# An Antibody Fv on the Acidic Helical Face of a Myxococcal Zinc-Finger Protein

The surface this antibody covers is mostly helix and strongly acidic. Aspartates and glutamates line much of it, with small patches of leucine, isoleucine, methionine and alanine between them and a few basic residues at the margin. A binder here has to answer negative charge and cover greasy side chains, often within a few residues of each other.

The target is a zinc-finger domain-containing protein from Myxococcia, and the chain shown may be one domain of it. The binder is an Fv, a heavy and a light variable domain. Nothing here was tested at the bench: the structures are models, and every effect on binding is a computed prediction.

Target sequence: MMRLRDEQVRSLLNASRETRDVEIDCDDFLSLMAEYAEVRAEGRAVPEGLEKACAHERLCASCREELAALVEIVSGARR

Starting design: VH: EVQLVQSGAEVKKPGASVKVSCKASGFTFAGPKTHWVRQRPGQGLEWIGWINLYDGSTMFDPKFQGKARITVDASISTAYLELSRLRSDDTAVYYCSRLNLRYWGQGTLVTVSS VL: AVVMTQTPLSLPVTLGQPASISCKSSQSLLNSNGLTFLNWFQQRPGQSPKRLIYLVSNRSSGVPDRFSGSGSGTDFTLKISRVEAEDLGVYYCWQKLKNRGTFGQGTKLEIK

The two are predicted to dock like this:
């Protein structure tokens, strides 16, 4: 069982504040889904500009499921 | 590979209608919107509109409002572009595209001639 | 409606030299989510368009690093650091704002 330290609590509060200020909706996420799926399939670090998509994935199960399906397709195409 | 496959070339007379299809590989890869784009001979790309495959809603460039209809059969992951009252200047290649124009169909040539 | 103006419309180049294409919008492309959906496309003769750049400056997968995008607000630029023969074709900028898209007129990249 993982305990949160003061630094982790501070980081979560900062991330929550940043998410509130720059959060994207499902429509914009789905418009970036191909790009984000390629990043995930290639194992690359999230480039600047896609961090909002990363944040949205954590908050939206429907978008997360759509992304997972696309990552599978993109990963299969590369084999 | 992600693939969008469009229906074949069409030859039509002025006044007729045409319906072009665009099918995605694998229904589980839906993406919410399919866009349609026109390219007349020797001309640039023109955005026509999109349909949301999930709820059937549409958006059109004003110059295509009333000329183009976009429909969907989500059960087979296929979008359709229908053009009515065809004129010779509707002769063009019509492309479908998905996921913020990341993936493109091969294009469908529609020729309208007397 | 957002108008996208590309310059130049025709760009003769020498292979190995740089090329630069400008795209200007009639209004700011920054959307309510803080994103700028400004893409660049390449269309080689006889082929479907291929997306090169998304969100102003990010290369799509498989796009060589000689392509770069930049800009903000209303002014955007696509640069090719050294033109190769496979780069010949027409380049389009495209914007999406409020779910409505617009292409620029296109810039034909051709050999001098």
């Amino acid at each position: 069982m993982m305990r949160l330290r003061d630094e982790q609590v501070r980081s979560l509060l900062n991330a929550s504040r940043e998410t509130r200020d720059v959060e994207i909706d499902c429509d914009d996420f789905l418009s970036l889904m191909a790009e984000y799926a390629e990043v995930r399939a290639e194992g690359r670090a999230v480039p600047e500009g896609l961090e909002k998509a990363c944040a949205h994935e954590r908050l939206c199960a429907s978008c997360r499921e759509e992304l997972a399906a696309l990552v599978e397709i993109v990963s299969g195409a590369r084999r | 590979e992600v693939q969008l496959v469009q229906s074949g070339a069409e030859v039509k007379k002025p006044g007729a209608s045409v319906k072009v299809s665009c099918k995605a590989s694998g229904f589980t890869f839906a993406g919410p919107k399919t866009h349609w784009v026109r390219q007349r001979p020797g001309q640039g790309l023109e955005w026509i509109g999109w349909i949301n495959l999930y709820d059937g809603s549409t958006m059109f460039d004003p110059k295509f409002q009333g000329k183009a209809r976009i429909t969907v059969d989500a059960s087979i992951s296929t979008a359709y572009l229908e053009l009515s009252r065809l004129r010779s200047d509707d002769t063009a290649v019509y492309y479908c595209s998905r996921l913020n124009l990341r993936y493109w169909g091969q294009g469908t040539l529609v020729t309208v001639s007397s | 409606a957002v108008v996208m103006t590309q310059t130049p419309l025709s760009l003769p180049v020498t292979l190995g030299q740089p090329a630069s294409i400008s795209c200007k919008s009639s209004q700011s492309l920054l959307n309510s989510n803080g994103l700028t959906f400004l893409n660049w496309f390449q269309q080689r003769p006889g082929q479907s368009p291929k997306r090169l750049i998304y969100l102003v400056s990010n290369r799509s997968s498989g796009v060589p690093d000689r392509f770069s995008g930049s800009g903000s607000g209303t002014d955007f630029t696509l640069k090719i650091s050294r033109v190769e023969a496979e780069d010949l074709g027409v380049y389009y900028c495209w914007q999406k704002l409020k779910n409505r898209g617009t292409f620029g007129q296109g810039t034909k990249l051709e050999i001098k």

Binder residues carry the prefix H: or L:, and residues without a prefix belong to the target. Numbering runs sequentially along each chain. Each mutant was compared with the running best, the strongest predicted design up to that point.

In the starting model, CDR-H3 and CDR-L2 met the helix around M33, A34, E35 and E38. CDR-L1 covered I24, D25, D28 and K52, while CDR-H1 and CDR-H2 reached L30 and E66.

## CDR-L2 by L32, and CDR-H1 near E66

The first mutant carried L:L55K, in CDR-L2. The verdict was a badly impaired binder, by prediction, and the change was dropped. L:L55 had packed against the target's L32 and G49. The model gave no trustworthy placement for the lysine, so its new contacts cannot be described. A likely reason for the loss is that a charged side chain is a poor substitute for a greasy one beside L32.

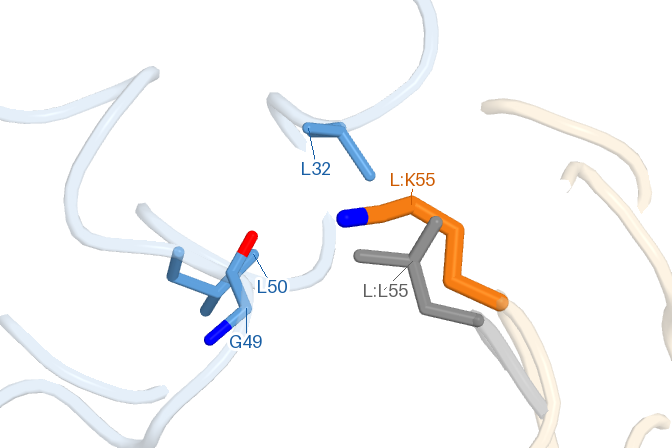
L:L55K in CDR-L2, with the old side chain in gray, the new one in orange and the target's L32, G49 and L50 in blue. In every panel, a dashed line is a polar contact in that particular model; some don't hold up in repeat predictions, and the text doesn't count them.

The next mutant was H:F29G, in CDR-H1. Its predicted change in binding was essentially none, and F29 was kept. The phenylalanine had made no lasting contact with the target, which probably explains why removing it cost so little. The glycine only grazed the target's E66. Nearby, H:Y54 lost its hydrogen bond to E66, and the contacts do not show why that loss went unpunished.

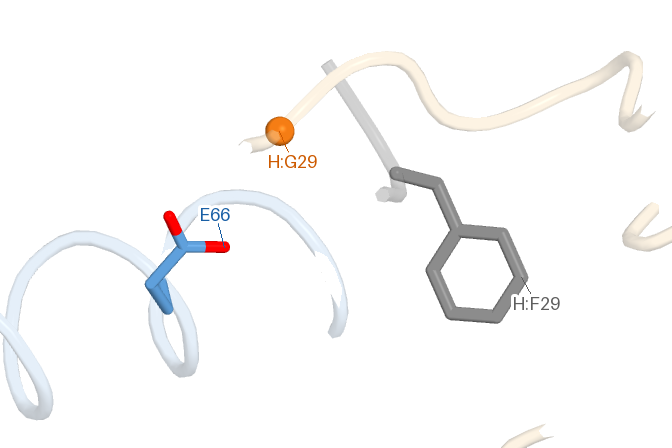
H:F29G in CDR-H1, shown with the target's E66.

## CDR-H3 over S31, and CDR-L1 between I24 and K52

H:N100Y changed the middle of CDR-H3. With it, recognition of the target was predicted to improve, and Y100 was carried forward. Both the asparagine and the tyrosine packed on the target's S31, and the larger aromatic side chain may simply cover more of that surface. Other contacts appeared too: H:R102 added a salt bridge to E35, L:S60 a hydrogen bond to E35, and L:K96 a salt bridge to D28. The model does not separate their share from that of the tyrosine itself.

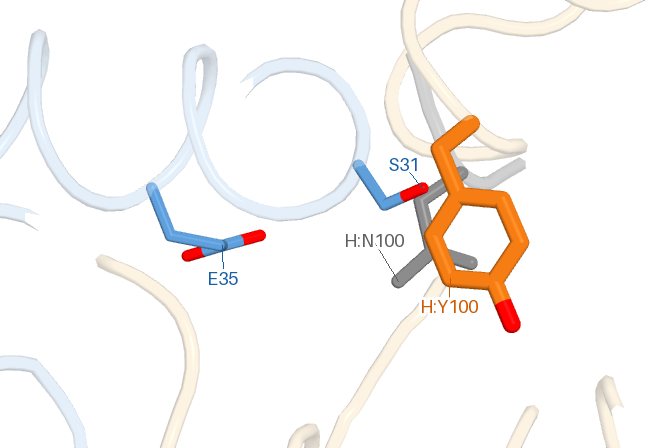
H:N100Y in CDR-H3, shown with the target's S31 and E35.

L:L35F, in CDR-L1, was built on the running best with Y100. Toward the target it was predicted to be the weaker binder, so L35 stayed. The leucine packed on I24, D28 and K52. The phenylalanine kept all three and added L32, so the contact list does not explain the loss. The ring's extra bulk may be poorly accommodated there, but that is only an inference.

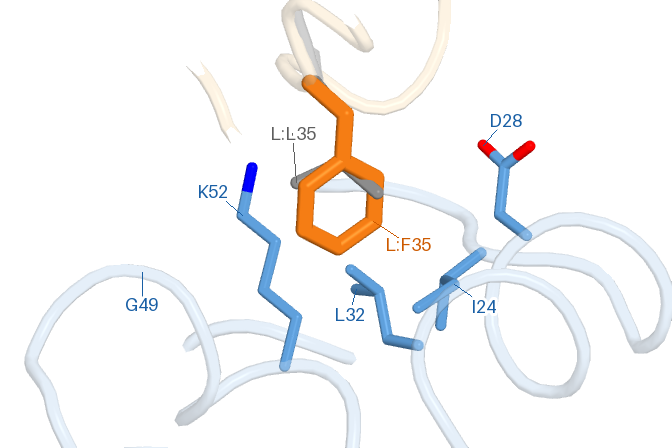
L:L35F in CDR-L1, shown with the target's I24, D28, L32, G49 and K52.

## The outer loops and the L32 contact

H:G26D, at the start of CDR-H1, came out as an equivalent binder in the predictions, and G26 was retained. The glycine had no lasting contact with the target, and the aspartate only brushed I73. A charged side chain has little to offer an isoleucine, which fits the flat result.

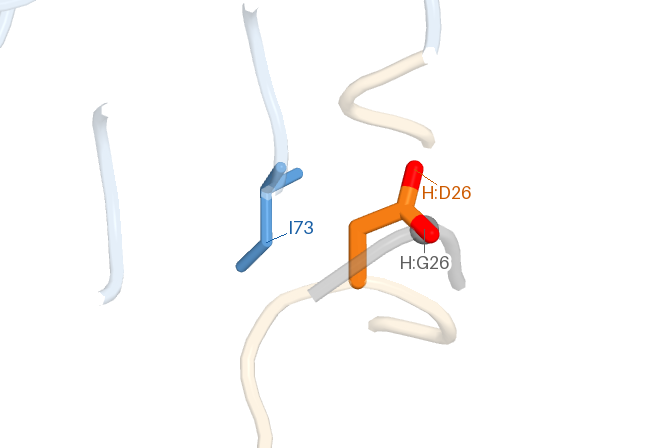
H:G26D in CDR-H1, shown with the target's I73.

For L:N99Q, in CDR-L3, the predicted binding change was again none to speak of, and N99 stayed. In the running best this asparagine made only slight contact with the target's D27, and the glutamine made no lasting contact at all. With so little to lose, a neutral result is unsurprising.

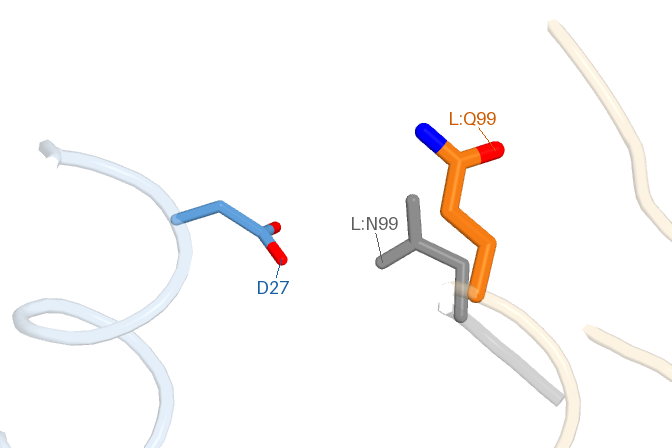
L:N99Q in CDR-L3, shown with the target's D27.

L:L55K was then made a second time, now alongside Y100. Recognition of the target was once more predicted to deteriorate severely, and L55 was kept. The leucine still packed on L32 and G49, and the lysine again had no placement worth trusting. The same explanation fits: charge is probably unwelcome where the binder covers L32.

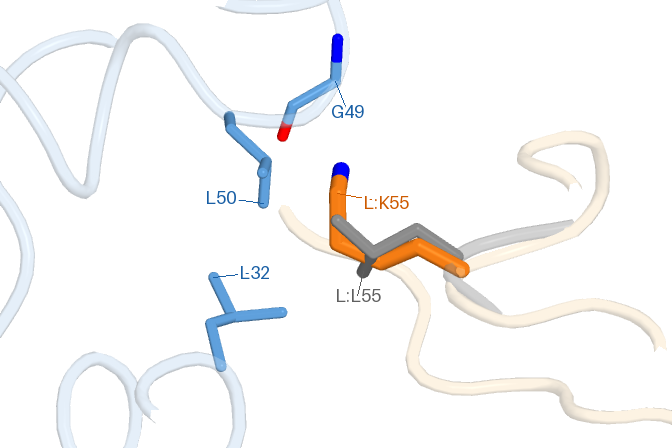
L:L55K in CDR-L2 of the design carrying H:Y100, shown with the target's L32, G49 and L50.

## CDR-H3 on the A34 and L70 patch, and CDR-L1 on L32

H:L99Q, in CDR-H3, started from the same running best and was predicted to be the weaker binder of the two. L99 therefore remained. The leucine packed on the target's A34 and L70, whereas the glutamine kept A34 and lost L70. A polar side chain probably gives less than a greasy one against that leucine.

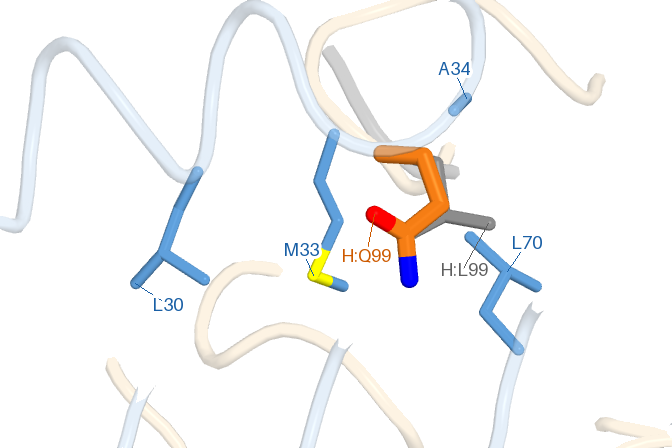
H:L99Q in CDR-H3, shown with the target's L30, M33, A34 and L70.

L:F37W, in CDR-L1, was judged equivalent to the running best, and F37 was not replaced. Both aromatic residues packed on the target's D28, S31 and L32, so the tryptophan probably did much the same job. Around it, L:Y54 gained packing on L32 and L:S61 a backbone hydrogen bond to E35. Against that, L:N31 lost its hydrogen bond to D28, L:N33 its packing on I24 and L:L55 its packing on G49.

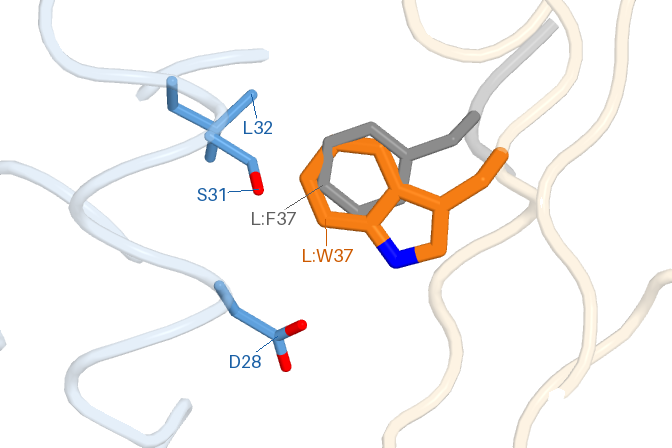
L:F37W in CDR-L1, shown with the target's D28, S31 and L32.

## The light-chain framework at E35, and CDR-H3 by M33

L:Y54N changed a framework residue next to CDR-L2. The predicted change in binding was nil, within the model's resolution, and Y54 stayed. The tyrosine had packed on the target's E35 and L50. The asparagine kept E35, adding a hydrogen bond to it, but lost L50, and H:R102 lost its salt bridge to E35. The new polar contact may have offset those losses.

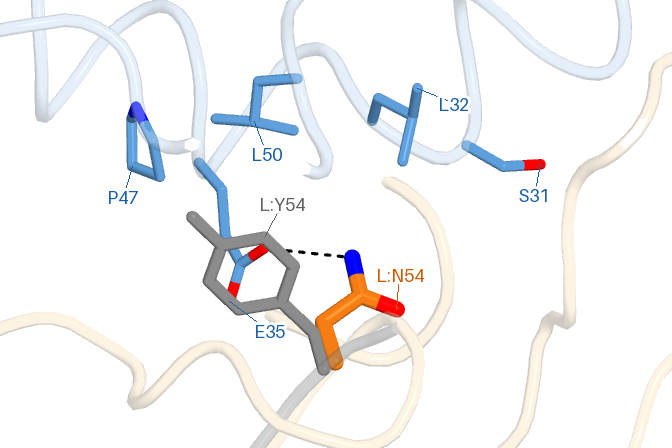
L:Y54N in the light-chain framework, shown with the target's S31, L32, E35, P47 and L50.

With H:L99F, back in CDR-H3, recognition was expected to continue unaltered, and L99 was kept. The phenylalanine held the leucine's contacts with A34 and L70 and added M33. Both side chains are greasy, which probably explains why they ranked alike; the extra contact brought no visible benefit.

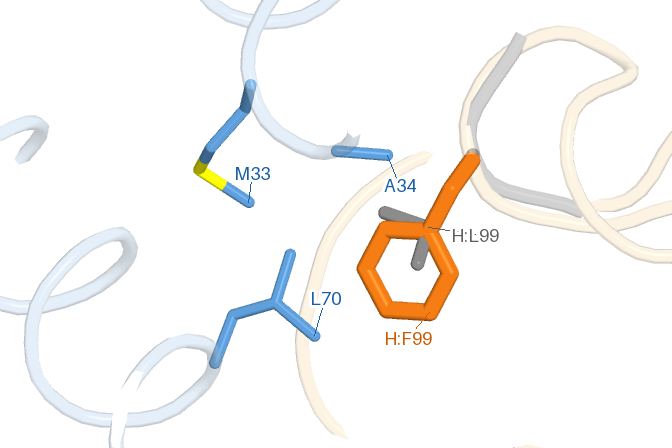
H:L99F in CDR-H3, shown with the target's M33, A34 and L70.

The L:Y54F mutant, built from the same running best, was predicted to be neither stronger nor weaker, and Y54 was left in place. Phenylalanine packed on E35 and L50 just as tyrosine had, so the hydroxyl group appears to matter little. L:L55 lost its packing on G49, with no visible penalty.

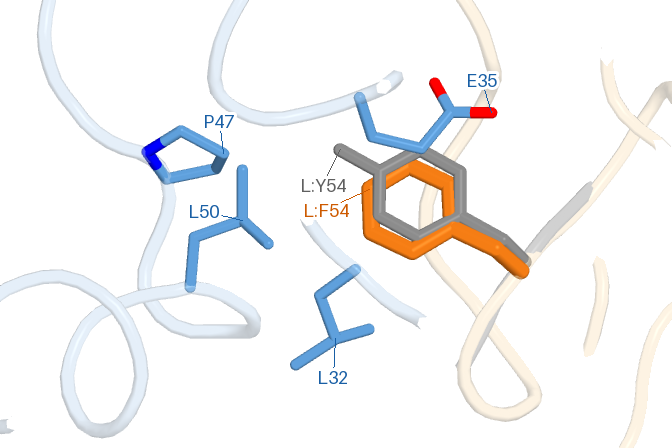
L:Y54F in the light-chain framework, shown with the target's L32, E35, P47 and L50.

## CDR-L1 at K52, and the acidic ridge of E35 and E38

L:L35V returned to the CDR-L1 position facing I24, D28 and K52. The computed verdict was an impaired binder, and L35 stayed. The smaller valine only skimmed the three residues that leucine had packed against, so lost packing is the likeliest reason. L:S60 also lost its hydrogen bond to E35, which may have contributed.

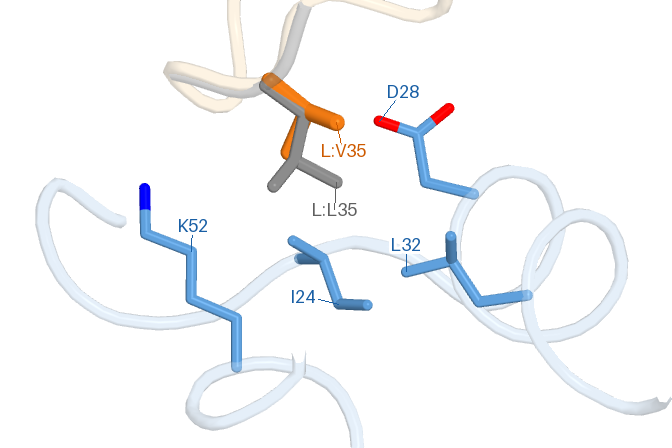
L:L35V in CDR-L1, shown with the target's I24, D28, L32 and K52.

H:R102K, in CDR-H3, swapped one basic residue for another. Predicted binding increased, and K102 joined Y100 in the running best. The arginine had packed on A34 and made salt bridges to E35 and E38. The lysine kept all of this and also packed on E35. Retaining the positive charge suits the two glutamates, but the contacts only partly explain why lysine should do better than arginine.

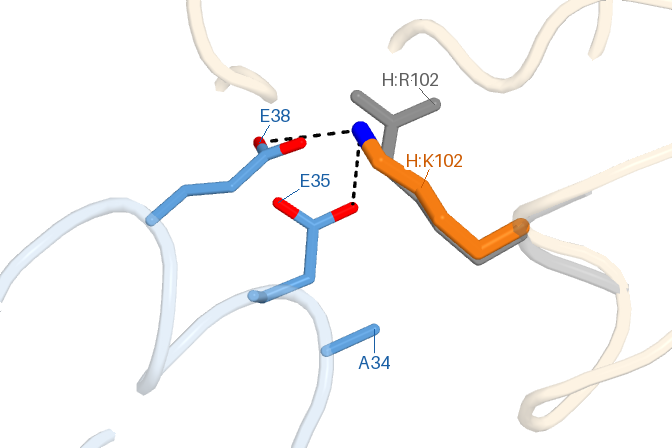
H:R102K in CDR-H3, shown with the target's A34, E35 and E38.

L:S60V, in CDR-L2, was made with Y100 and K102 in place. Recognition of the target was predicted to improve, and V60 was carried forward. The serine had hydrogen-bonded to E35; the valine packed on E35 instead. L:S61 also gained a hydrogen bond to the target's R44. The larger, greasier side chain may cover E35 better, though the gain at S61 could account for part of the effect.

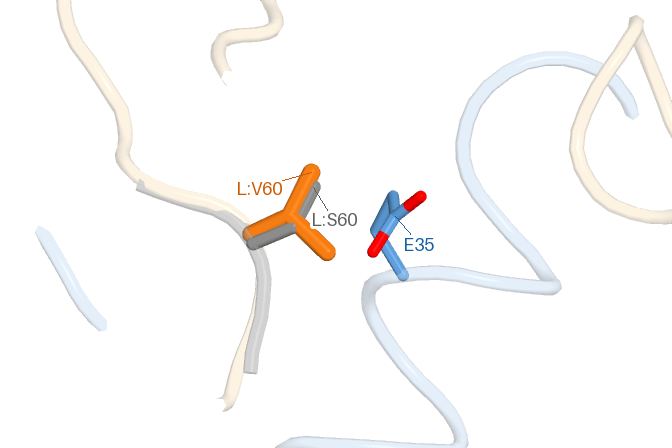
L:S60V in CDR-L2, shown with the target's E35.

## The assembled interface

The overall best design was therefore the one carrying H:N100Y, H:R102K and L:S60V. It was predicted to bind far better than the starting design, with a confidently modelled interface.

Final design: VH: EVQLVQSGAEVKKPGASVKVSCKASGFTFAGPKTHWVRQRPGQGLEWIGWINLYDGSTMFDPKFQGKARITVDASISTAYLELSRLRSDDTAVYYCSRLYLKYWGQGTLVTVSS VL: AVVMTQTPLSLPVTLGQPASISCKSSQSLLNSNGLTFLNWFQQRPGQSPKRLIYLVSNRVSGVPDRFSGSGSGTDFTLKISRVEAEDLGVYYCWQKLKNRGTFGQGTKLEIK

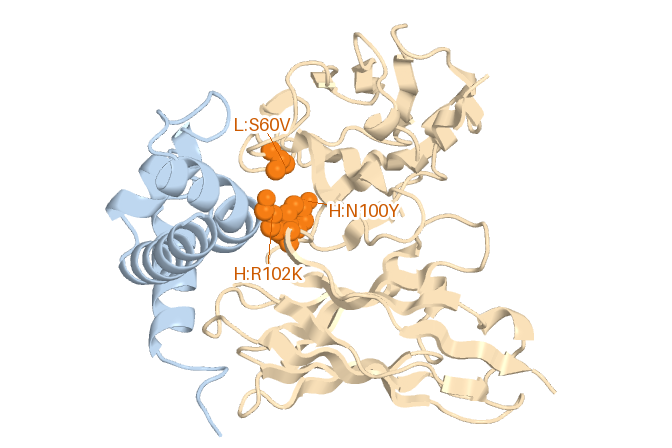
The whole final complex, with the target in pale blue, the binder in pale orange and the side chains that differ from the start as orange spheres.

## What this surface asks of a binder

The predictions favor positive charge facing the acidic ridge. At H:102, lysine was preferred to arginine, and both bridged E35 and E38. L:R51 also paired with E35 and L:K96 with D28, but neither was varied, so their importance is inferred from contacts alone.

Greasy side chains are favored over the apolar patches. H:99 accepted leucine or phenylalanine but not glutamine. L:55 favored leucine over lysine in both backgrounds, the clearest warning in the set. L:35 favored leucine over both the larger phenylalanine and the smaller valine, so its size is best left alone.

Beside E35 and S31, added bulk was favored: valine at L:60 and tyrosine at H:100. Each arrived with new contacts elsewhere, so the credit is shared and uncertain.

Other positions were forgiving. L:54 took tyrosine, phenylalanine or asparagine, and L:37 took phenylalanine or tryptophan. The changes tried at H:26, H:29 and L:99, where target contact was slight or absent, made no clear difference. The predictions therefore favor spending effort on the central contacts, and avoiding charge near L32, polar groups near L70 and any resizing of L:L35.